# Changing a minibinder against a GNAT family acetyltransferase

A phenylalanine in a loop marks this site on the GNAT family acetyltransferase of Ligilactobacillus saerimneri. A helical minibinder of 73 residues lies against that loop, mainly through its third helix. All binding outcomes here are judged from predicted structures, so structures and outcomes alike are computed rather than measured.

Target: MIANRFRVSLRPFRDADLDDVIDYASQPAVAQAANFPVCTTLGQGMFFLRRLQMTGRAVVLTTSQKVIGNVCLYPIFDPDQGIDEQKVELGYALNQDYWKQGLGTQAVALAIIWAQEAGYRVIEAYVYQDNIASQRVLEKNGFKRLPAPEISLNTGLQIGYQLNI

Starting binder: NKDPGLTKEEYQDYVDEMVEDVSELAKANGINVSEEEIRKDVEKYAEKYGAVKLNSALTKSIPRFALRYVFRQ

Structure prediction before any mutation:
């Protein structure tokens, strides 16, 4: 019921998604907001798609089947405890042409369902301080802001968010 | 076997990539650690968790992994 009015769906990435992936991954604003190196060559796009196939799902417009972005679930490495099997980090990216249409909020809602089905109990996400739109997307999905980390190495000015599921 | 779908070459490629990524971050932050020590730790955790899973974690967790070297002084 929650997703019955959604304009996007999630599925695994396919090799045939390459052109759509390069379309958004070559956009500097998207690469900066989602914290990945902008893809300016075919080879960079192919490498990025390979990474998405390991950790991600394609965000697909239901009407056209165009891939307009990704959600990813990354294991979290803790220096004291290693990988906590109950926690996962959420990342997402959306083609800039599809921003400000509620589609990021829908994509994150679907990613939460994916994380629940995969057995995770906690989702973390980190968003640049100046990325107000992504902060709102997380907050609309019930994420709560975490306190600033005590020590940070070269990660930029990011705000941590957490959702218990 | 934590990586049943990988050839030996593919497994080694993952390990090499992770070692390079951690080494670059350590160098950028002035952390005094050798590539050999980084490789030992990456290989240990790749064996424990699988190279693919560790690589996915390090996509976002390189700084957290590298913190293990900061507090050794």
């Amino acid at each position: 019921m929650i997703a019955n009015r959604f304009r996007v769906s999630l599925r695994p990435f396919r090799d045939a998604d390459l052109d759509d992936v390069i379309d958004y991954a070559s956009q500097p604003a998207v690469a900066q907001a989602a914290n990945f190196p902008v893809c300016t060559t075919l080879g960079q796009g192919m490498f990025f798609l390979r990474r998405l196939q390991m950790t991600g799902r394609a965000v697909v417009l239901t009407t056209s089947q165009k891939v307009i972005g990704n959600v990813c679930l990354y294991p979290i490495f803790d220096p004291d405890q290693g990988i906590d099997e109950q926690k996962v980090e959420l990342g997402y990216a959306l083609n800039q042409d599809y921003w400000k249409q509620g589609l990021g909020t829908q994509a994150v809602a679907l990613a939460i369902i994916w994380a629940q089905e995969a057995g995770y109990r906690v989702i973390e996400a980190y968003v640049y301080q100046d990325n107000i739109a992504s902060q709102r997307v997380l907050e609309k999905n019930g994420f709560k802001r975490l306190p600033a980390p005590e020590i940070s190495l070269n990660t930029g000015l990011q705000i941590g968010y957490q959702l218990n599921i | 076997n934590k990586d049943p779908g990988l050839t030996k070459e593919e497994y080694q490629d993952y390990v090499d990539e992770m070692v390079e990524d951690v080494s670059e971050l350590a160098k950028a932050n002035g952390i005094n650690v050798s590539e050999e020590e980084i490789r030992k730790d990456v290989e240990k955790y790749a064996e424990k968790y699988g190279a693919v899973k560790l690589n996915s974690a390090l996509t976002k967790s390189i700084p957290r992994f590298a913190l293990r070297y900061v507090f050794r002084q």

Each variant is made from the parent, the best design so far, and compared with it.

## L54->A and R64->Y

Q: On binder helix 3, L54 rests on target F77, while R64 touches target I76, pairs with E124 and hydrogen-bonds to Y126. What follows from L54->A and R64->Y?

A: Predicted affinity decreases sharply, and no reliable pose emerges. Lost nonpolar contact or lost charge pairing could be responsible.

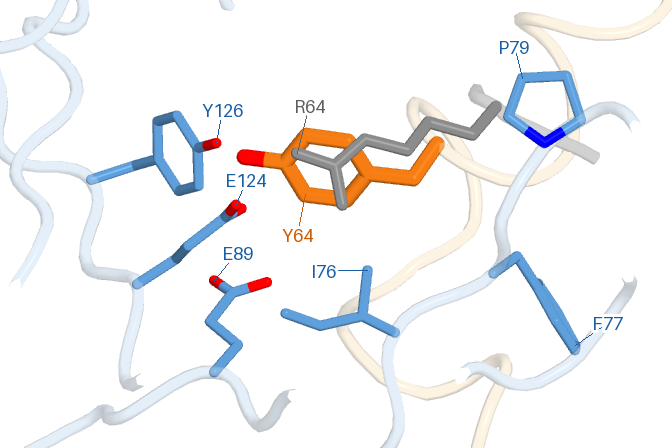
R64->Y near target I76, E124 and Y126, with the old side chain gray, the new one orange and target residues blue. In every panel, a dashed line is a polar contact in that particular model; the discussion ignores those that don't recur across predictions.

## N55->K and F65->Y

Q: Also on helix 3, N55 hydrogen-bonds to target R51, and F65 lies against target F77. How do N55->K and F65->Y fare?

A: The pair is computed to be unfavorable. Its placement is uncertain, so repulsion between the lysine and target R51 is only a possibility.

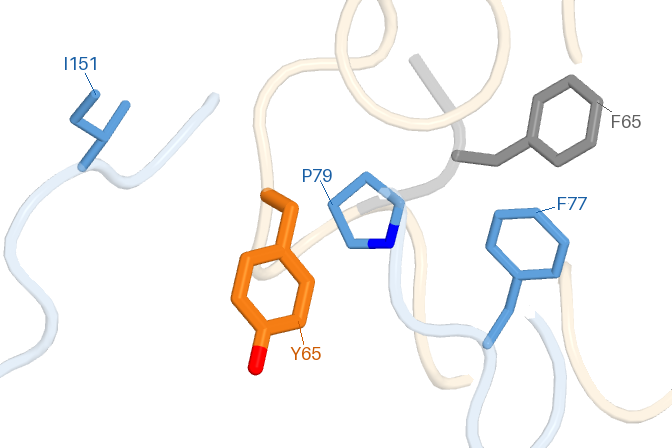
F65->Y, laid onto the parent's pose, near target F77 and P79.

## Y49->W

Q: Y49, on binder helix 2, touches target I83 and hydrogen-bonds to its backbone. What does Y49->W do?

A: It is expected to hurt, and the start remains the parent. No dependable pose results, but tryptophan lacks the hydroxyl that probably anchors this position.

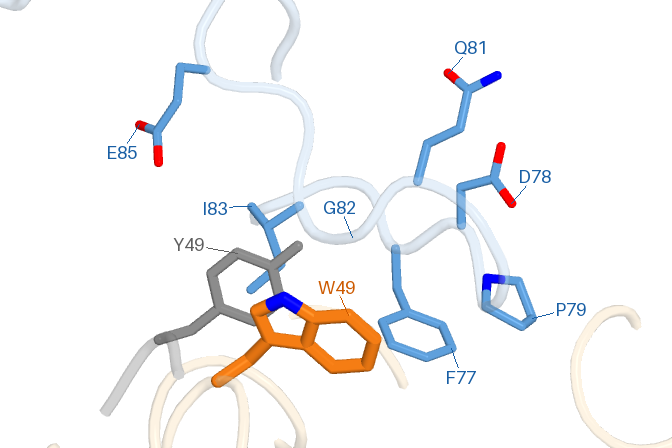
Y49->W beside target G82, I83 and E85.

## L25->F, N55->F and S56->M

Q: L25, on helix 1, has no lasting target contact. On helix 3, N55 bonds to target R51 and S56 touches target P75. What about L25->F, N55->F and S56->M?

A: This variant is predicted to bind much more tightly and becomes the parent. F25 reaches target L153, F55 lies on target R51 and M54, and M56 spans target M54, T55 and P75. Broader nonpolar contact likely outweighs the loss of binder E17's salt bridge to R51.

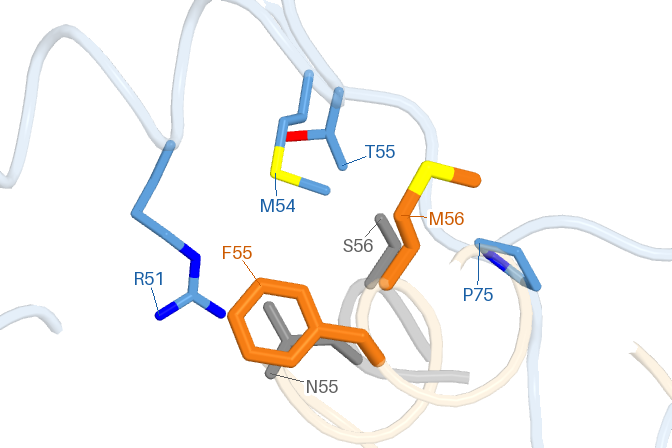
S56->M and N55->F with target R51, M54, T55 and P75.

## R64->E and F65->L

Q: Binder R64 now pairs with target E89 and E124, and F65 still meets target F77. What happens with R64->E and F65->L?

A: The changes are computed to be strongly unfavorable. E64 only grazes target F77 and P79, and L65 moves to P79. A negative charge probably suits the target's glutamates poorly, though the lost ring may also matter.

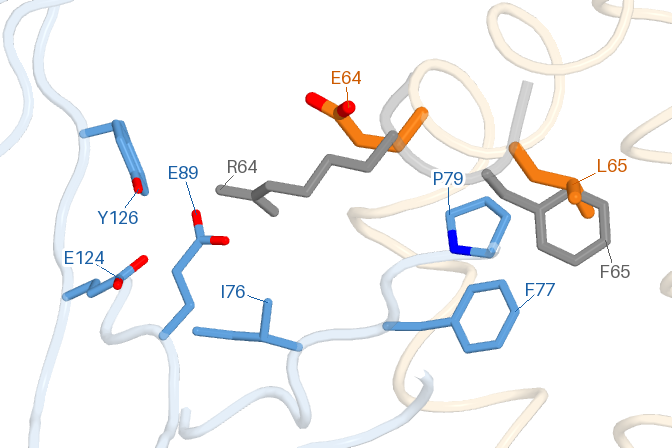
R64->E and F65->L near target F77, P79, E89 and E124.

## F25->M

Q: Binder F25 rests on target L153. How does F25->M compare?

A: Predicted affinity decreases greatly. M25 merely brushes target L153 and N154, and binder R64 loses its salt bridge to target E124. The rigid ring may help seat the whole binder.

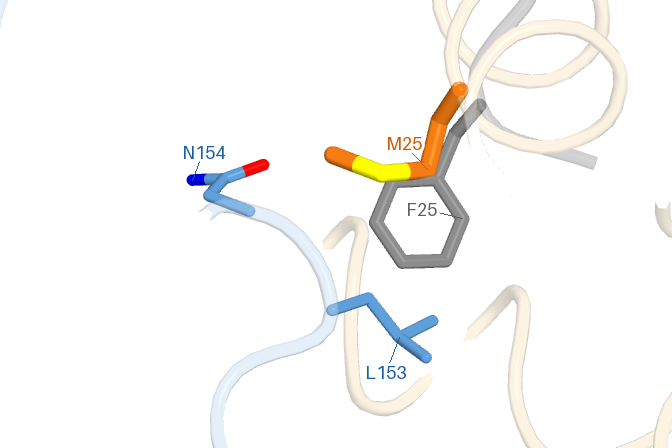
F25->M beside target L153 and N154.

## T59->L and F71->R

Q: On helix 3, T59 hydrogen-bonds to target R51 and touches Y74, while binder F71 contacts target I151. What comes of T59->L and F71->R?

A: Predicted affinity increases, and both changes carry forward. L59 lies against target R51 and Y74, R71 forms a salt bridge with target D80, and binder E17 regains its bridge to R51. Either nonpolar contact or charge pairing could explain the gain.

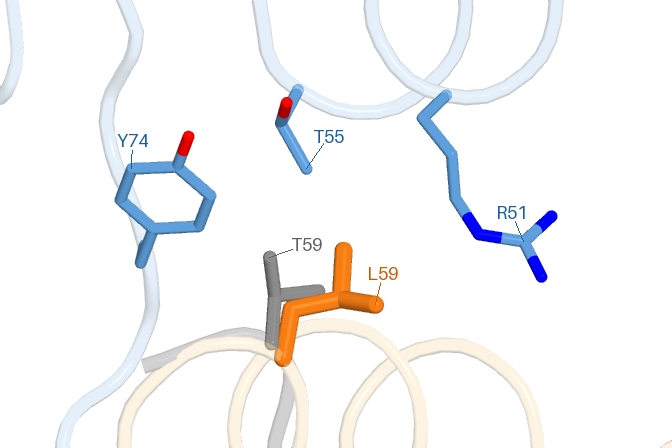
T59->L with target R51, T55 and Y74.

## F25->M, F65->M and V70->F

Q: Binder F25 touches target L153, F65 touches target F77, and V70 on helix 3 skims L153. What is the effect of F25->M, F65->M and V70->F?

A: The variant is predicted to bind far more weakly. The methionines keep the old partners, while F70 finds no lasting one. F25->M was costly alone, so it likely contributes here.

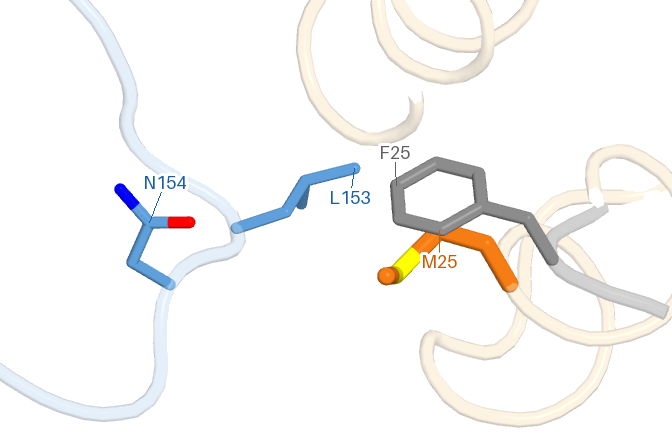
F25->M near target L153 and N154.

## M56->D, K60->M and L67->I

Q: Along helix 3, M56 covers target M54, T55 and P75, K60 lies on target Y74 and E89, and L67 touches target P79. How do M56->D, K60->M and L67->I fare?

A: They are expected to hurt badly. D56 keeps only target M54, M60 keeps only target Y74, and I67 turns to target I151 and L153. Placing an acid on a largely nonpolar patch and removing a positive charge near E89 are both plausible costs.

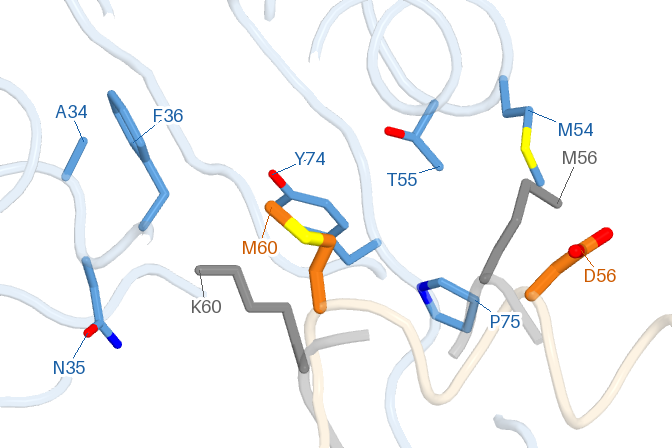
K60->M and M56->D with target M54, T55, Y74 and P75.

## F55->D, M56->Y and F65->Y

Q: Binder F55 and M56 cover the patch around target M54, and F65 meets target F77. What do F55->D, M56->Y and F65->Y do?

A: Predicted affinity decreases steeply. The binder shifts, D55 loses steady contact, Y56 touches only target M54, and Y65 meets target F77 and P79. Poorer coverage of the patch may be the cause.

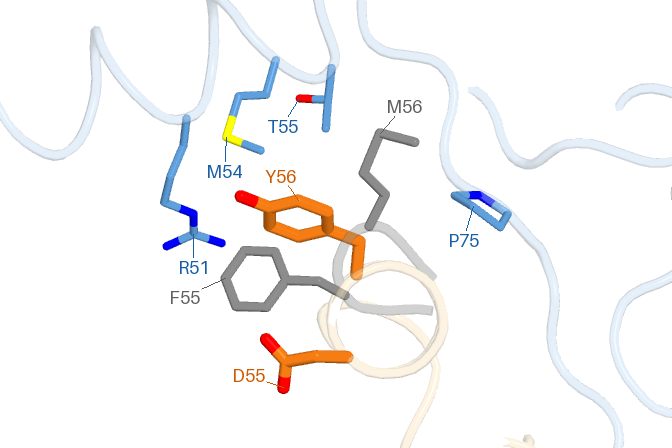
M56->Y and F55->D with target R51, M54, T55 and P75.

## K60->R

Q: Binder K60 runs along target Y74 and E89. What follows from K60->R?

A: Predicted affinity is essentially unchanged, so the parent keeps lysine. R60 retains both partners and adds a salt bridge to E89, whose benefit may be offset by the cost of shedding water.

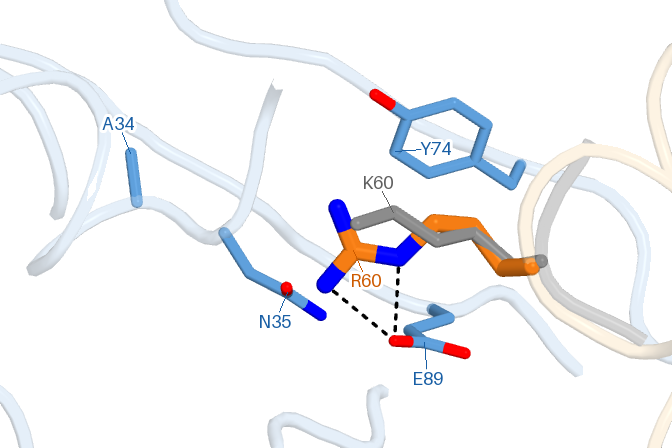
K60->R beside target Y74 and E89.

## L54->E and R68->K

Q: On helix 3, L54 sits on target F77, and R68 lightly brushes target F77 and P79. What about L54->E and R68->K?

A: The pair is computed to be very unfavorable, with no trustworthy pose. As with L54->A, losing leucine beside F77 is a suspect, but neither variant isolates it.

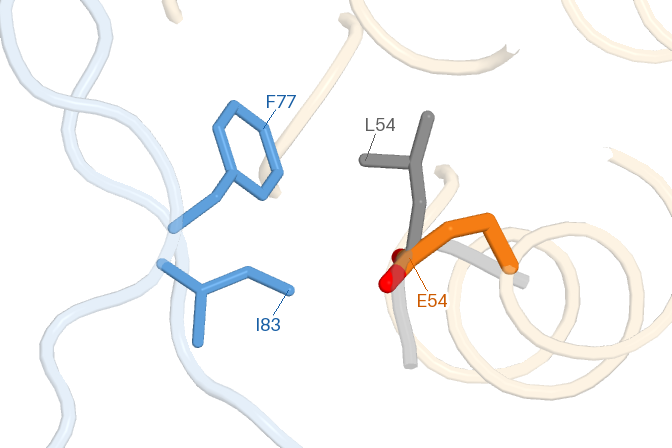
L54->E near target F77 and I83.

## Y49->K and R64->I

Q: Binder Y49 lies on target G82 and I83, bonding to the I83 backbone, while R64 engages target E124 and Y126. How do Y49->K and R64->I compare?

A: Much weaker binding is predicted. K49 gains a salt bridge to target E85 but loses the backbone bond, and I64 touches only target P79. The new bridge apparently cannot replace the lost polar interactions.

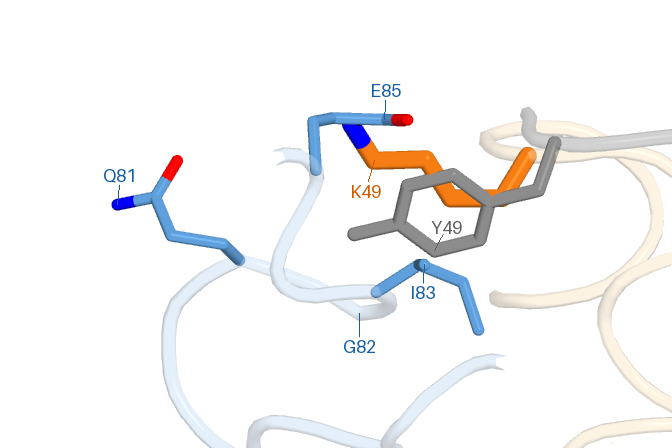
Y49->K with target G82, I83 and E85.

## F55->N and F65->Y

Q: Binder F55 covers target R51 and M54, and F65 touches target F77. What happens with F55->N and F65->Y?

A: These changes are expected to hurt greatly. Y65 stays on F77, but N55 scarcely reaches M54, which binder Y14 also loses. Uncovering M54 may be the cost, although every variant containing F65->Y fares worse.

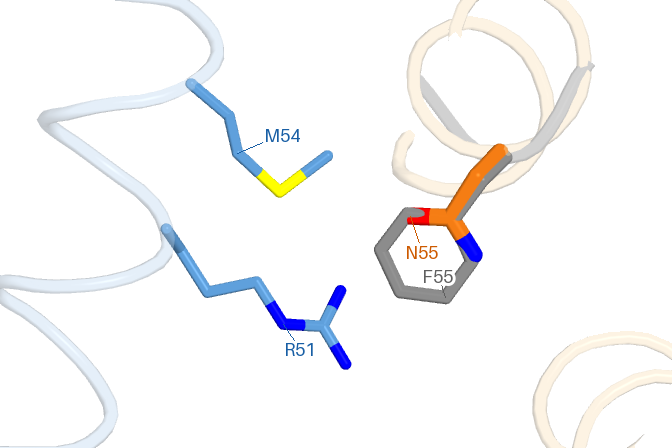
F55->N beside target R51 and M54.

## Y49->M and R71->K

Q: Binder Y49 bonds to the backbone of target I83, and R71 pairs with target D80. What comes of Y49->M and R71->K?

A: Predicted affinity decreases markedly. M49 still touches target G82 and I83 but makes no hydrogen bond, and K71 has no stable partner. Either lost polar link could account for this.

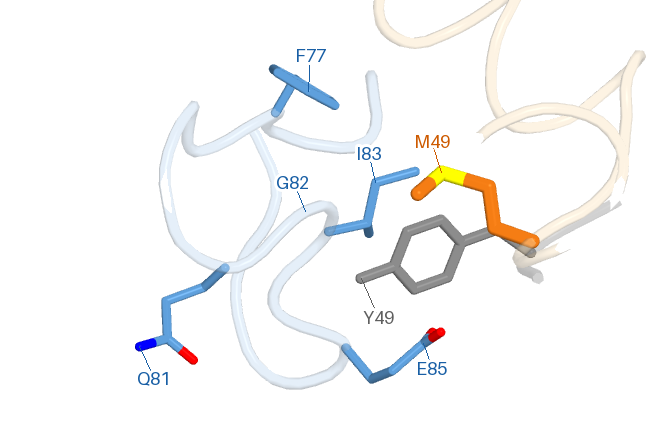
Y49->M near target G82 and I83.

## Y45->N

Q: Y45, on binder helix 2, leans on target F77. What does Y45->N do?

A: It is computed to be favorable and joins the parent. N45 keeps the contact, and binder R68 settles onto target F77 and P79. The smaller side chain may let the loop fit more closely.

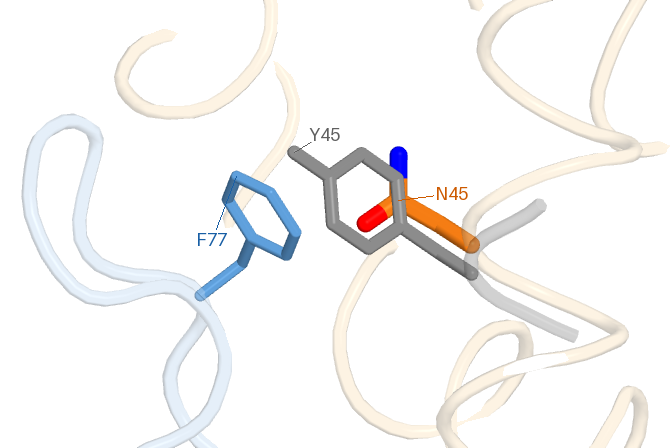
Y45->N beside target F77.

## Y49->D

Q: Binder Y49 still covers target G82 and I83 and bonds to the I83 backbone. How does Y49->D fare?

A: The variant is predicted to bind far more weakly. It adopts a different pose, with D49 touching target P37 and pairing with R51. A short acid probably cannot hold the loop as tyrosine does.

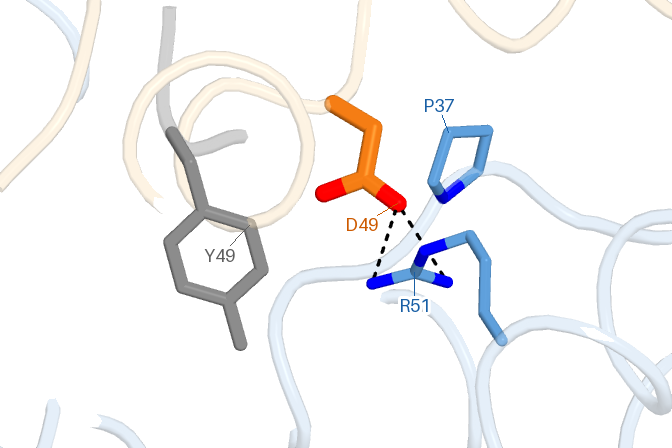
Y49->D, with the parent laid onto the new pose, near target P37 and R51.

## The resulting design

The best design is the Y45->N variant, which also carries L25->F, N55->F, S56->M, T59->L and F71->R. It is predicted to bind much more tightly than the start, with a confidently modelled interface.

Final binder: NKDPGLTKEEYQDYVDEMVEDVSEFAKANGINVSEEEIRKDVEKNAEKYGAVKLFMALLKSIPRFALRYVRRQ

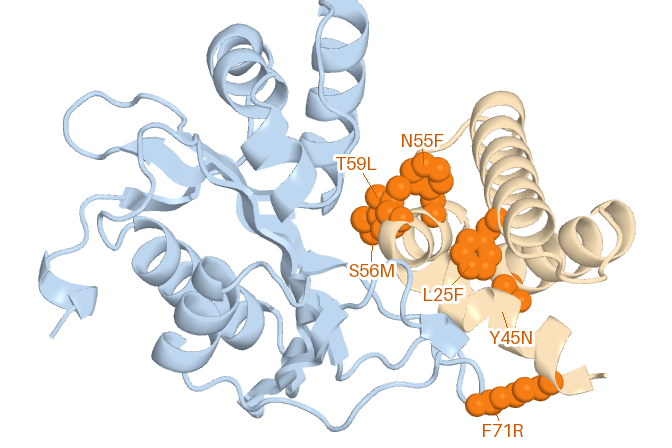
The final complex, with the target pale blue, the binder pale orange and side chains that differ from the start as orange spheres.

## What this target wants

The predictions favor nonpolar side chains on helix 3: F55, M56 and L59 over target R51, M54, Y74 and P75, and L54 and F65 around target F77. They also favor positive charges facing target acids, with R64 at E124, R71 at D80, and lysine or arginine at binder position 60 near E89. Most of these preferences are inferred from grouped changes.

Single changes give firmer guidance. The predictions prefer tyrosine at binder position 49, where it bonds to the target backbone, and asparagine over tyrosine at 45. At 25 they prefer phenylalanine to methionine, although F25 makes no steady contact in the final model.

Variants with acids at binder positions 49, 54, 55, 56 or 64 are all predicted to bind far more weakly, so the predictions favor avoiding these, along with the other tested replacements of Y49, R64 and F65.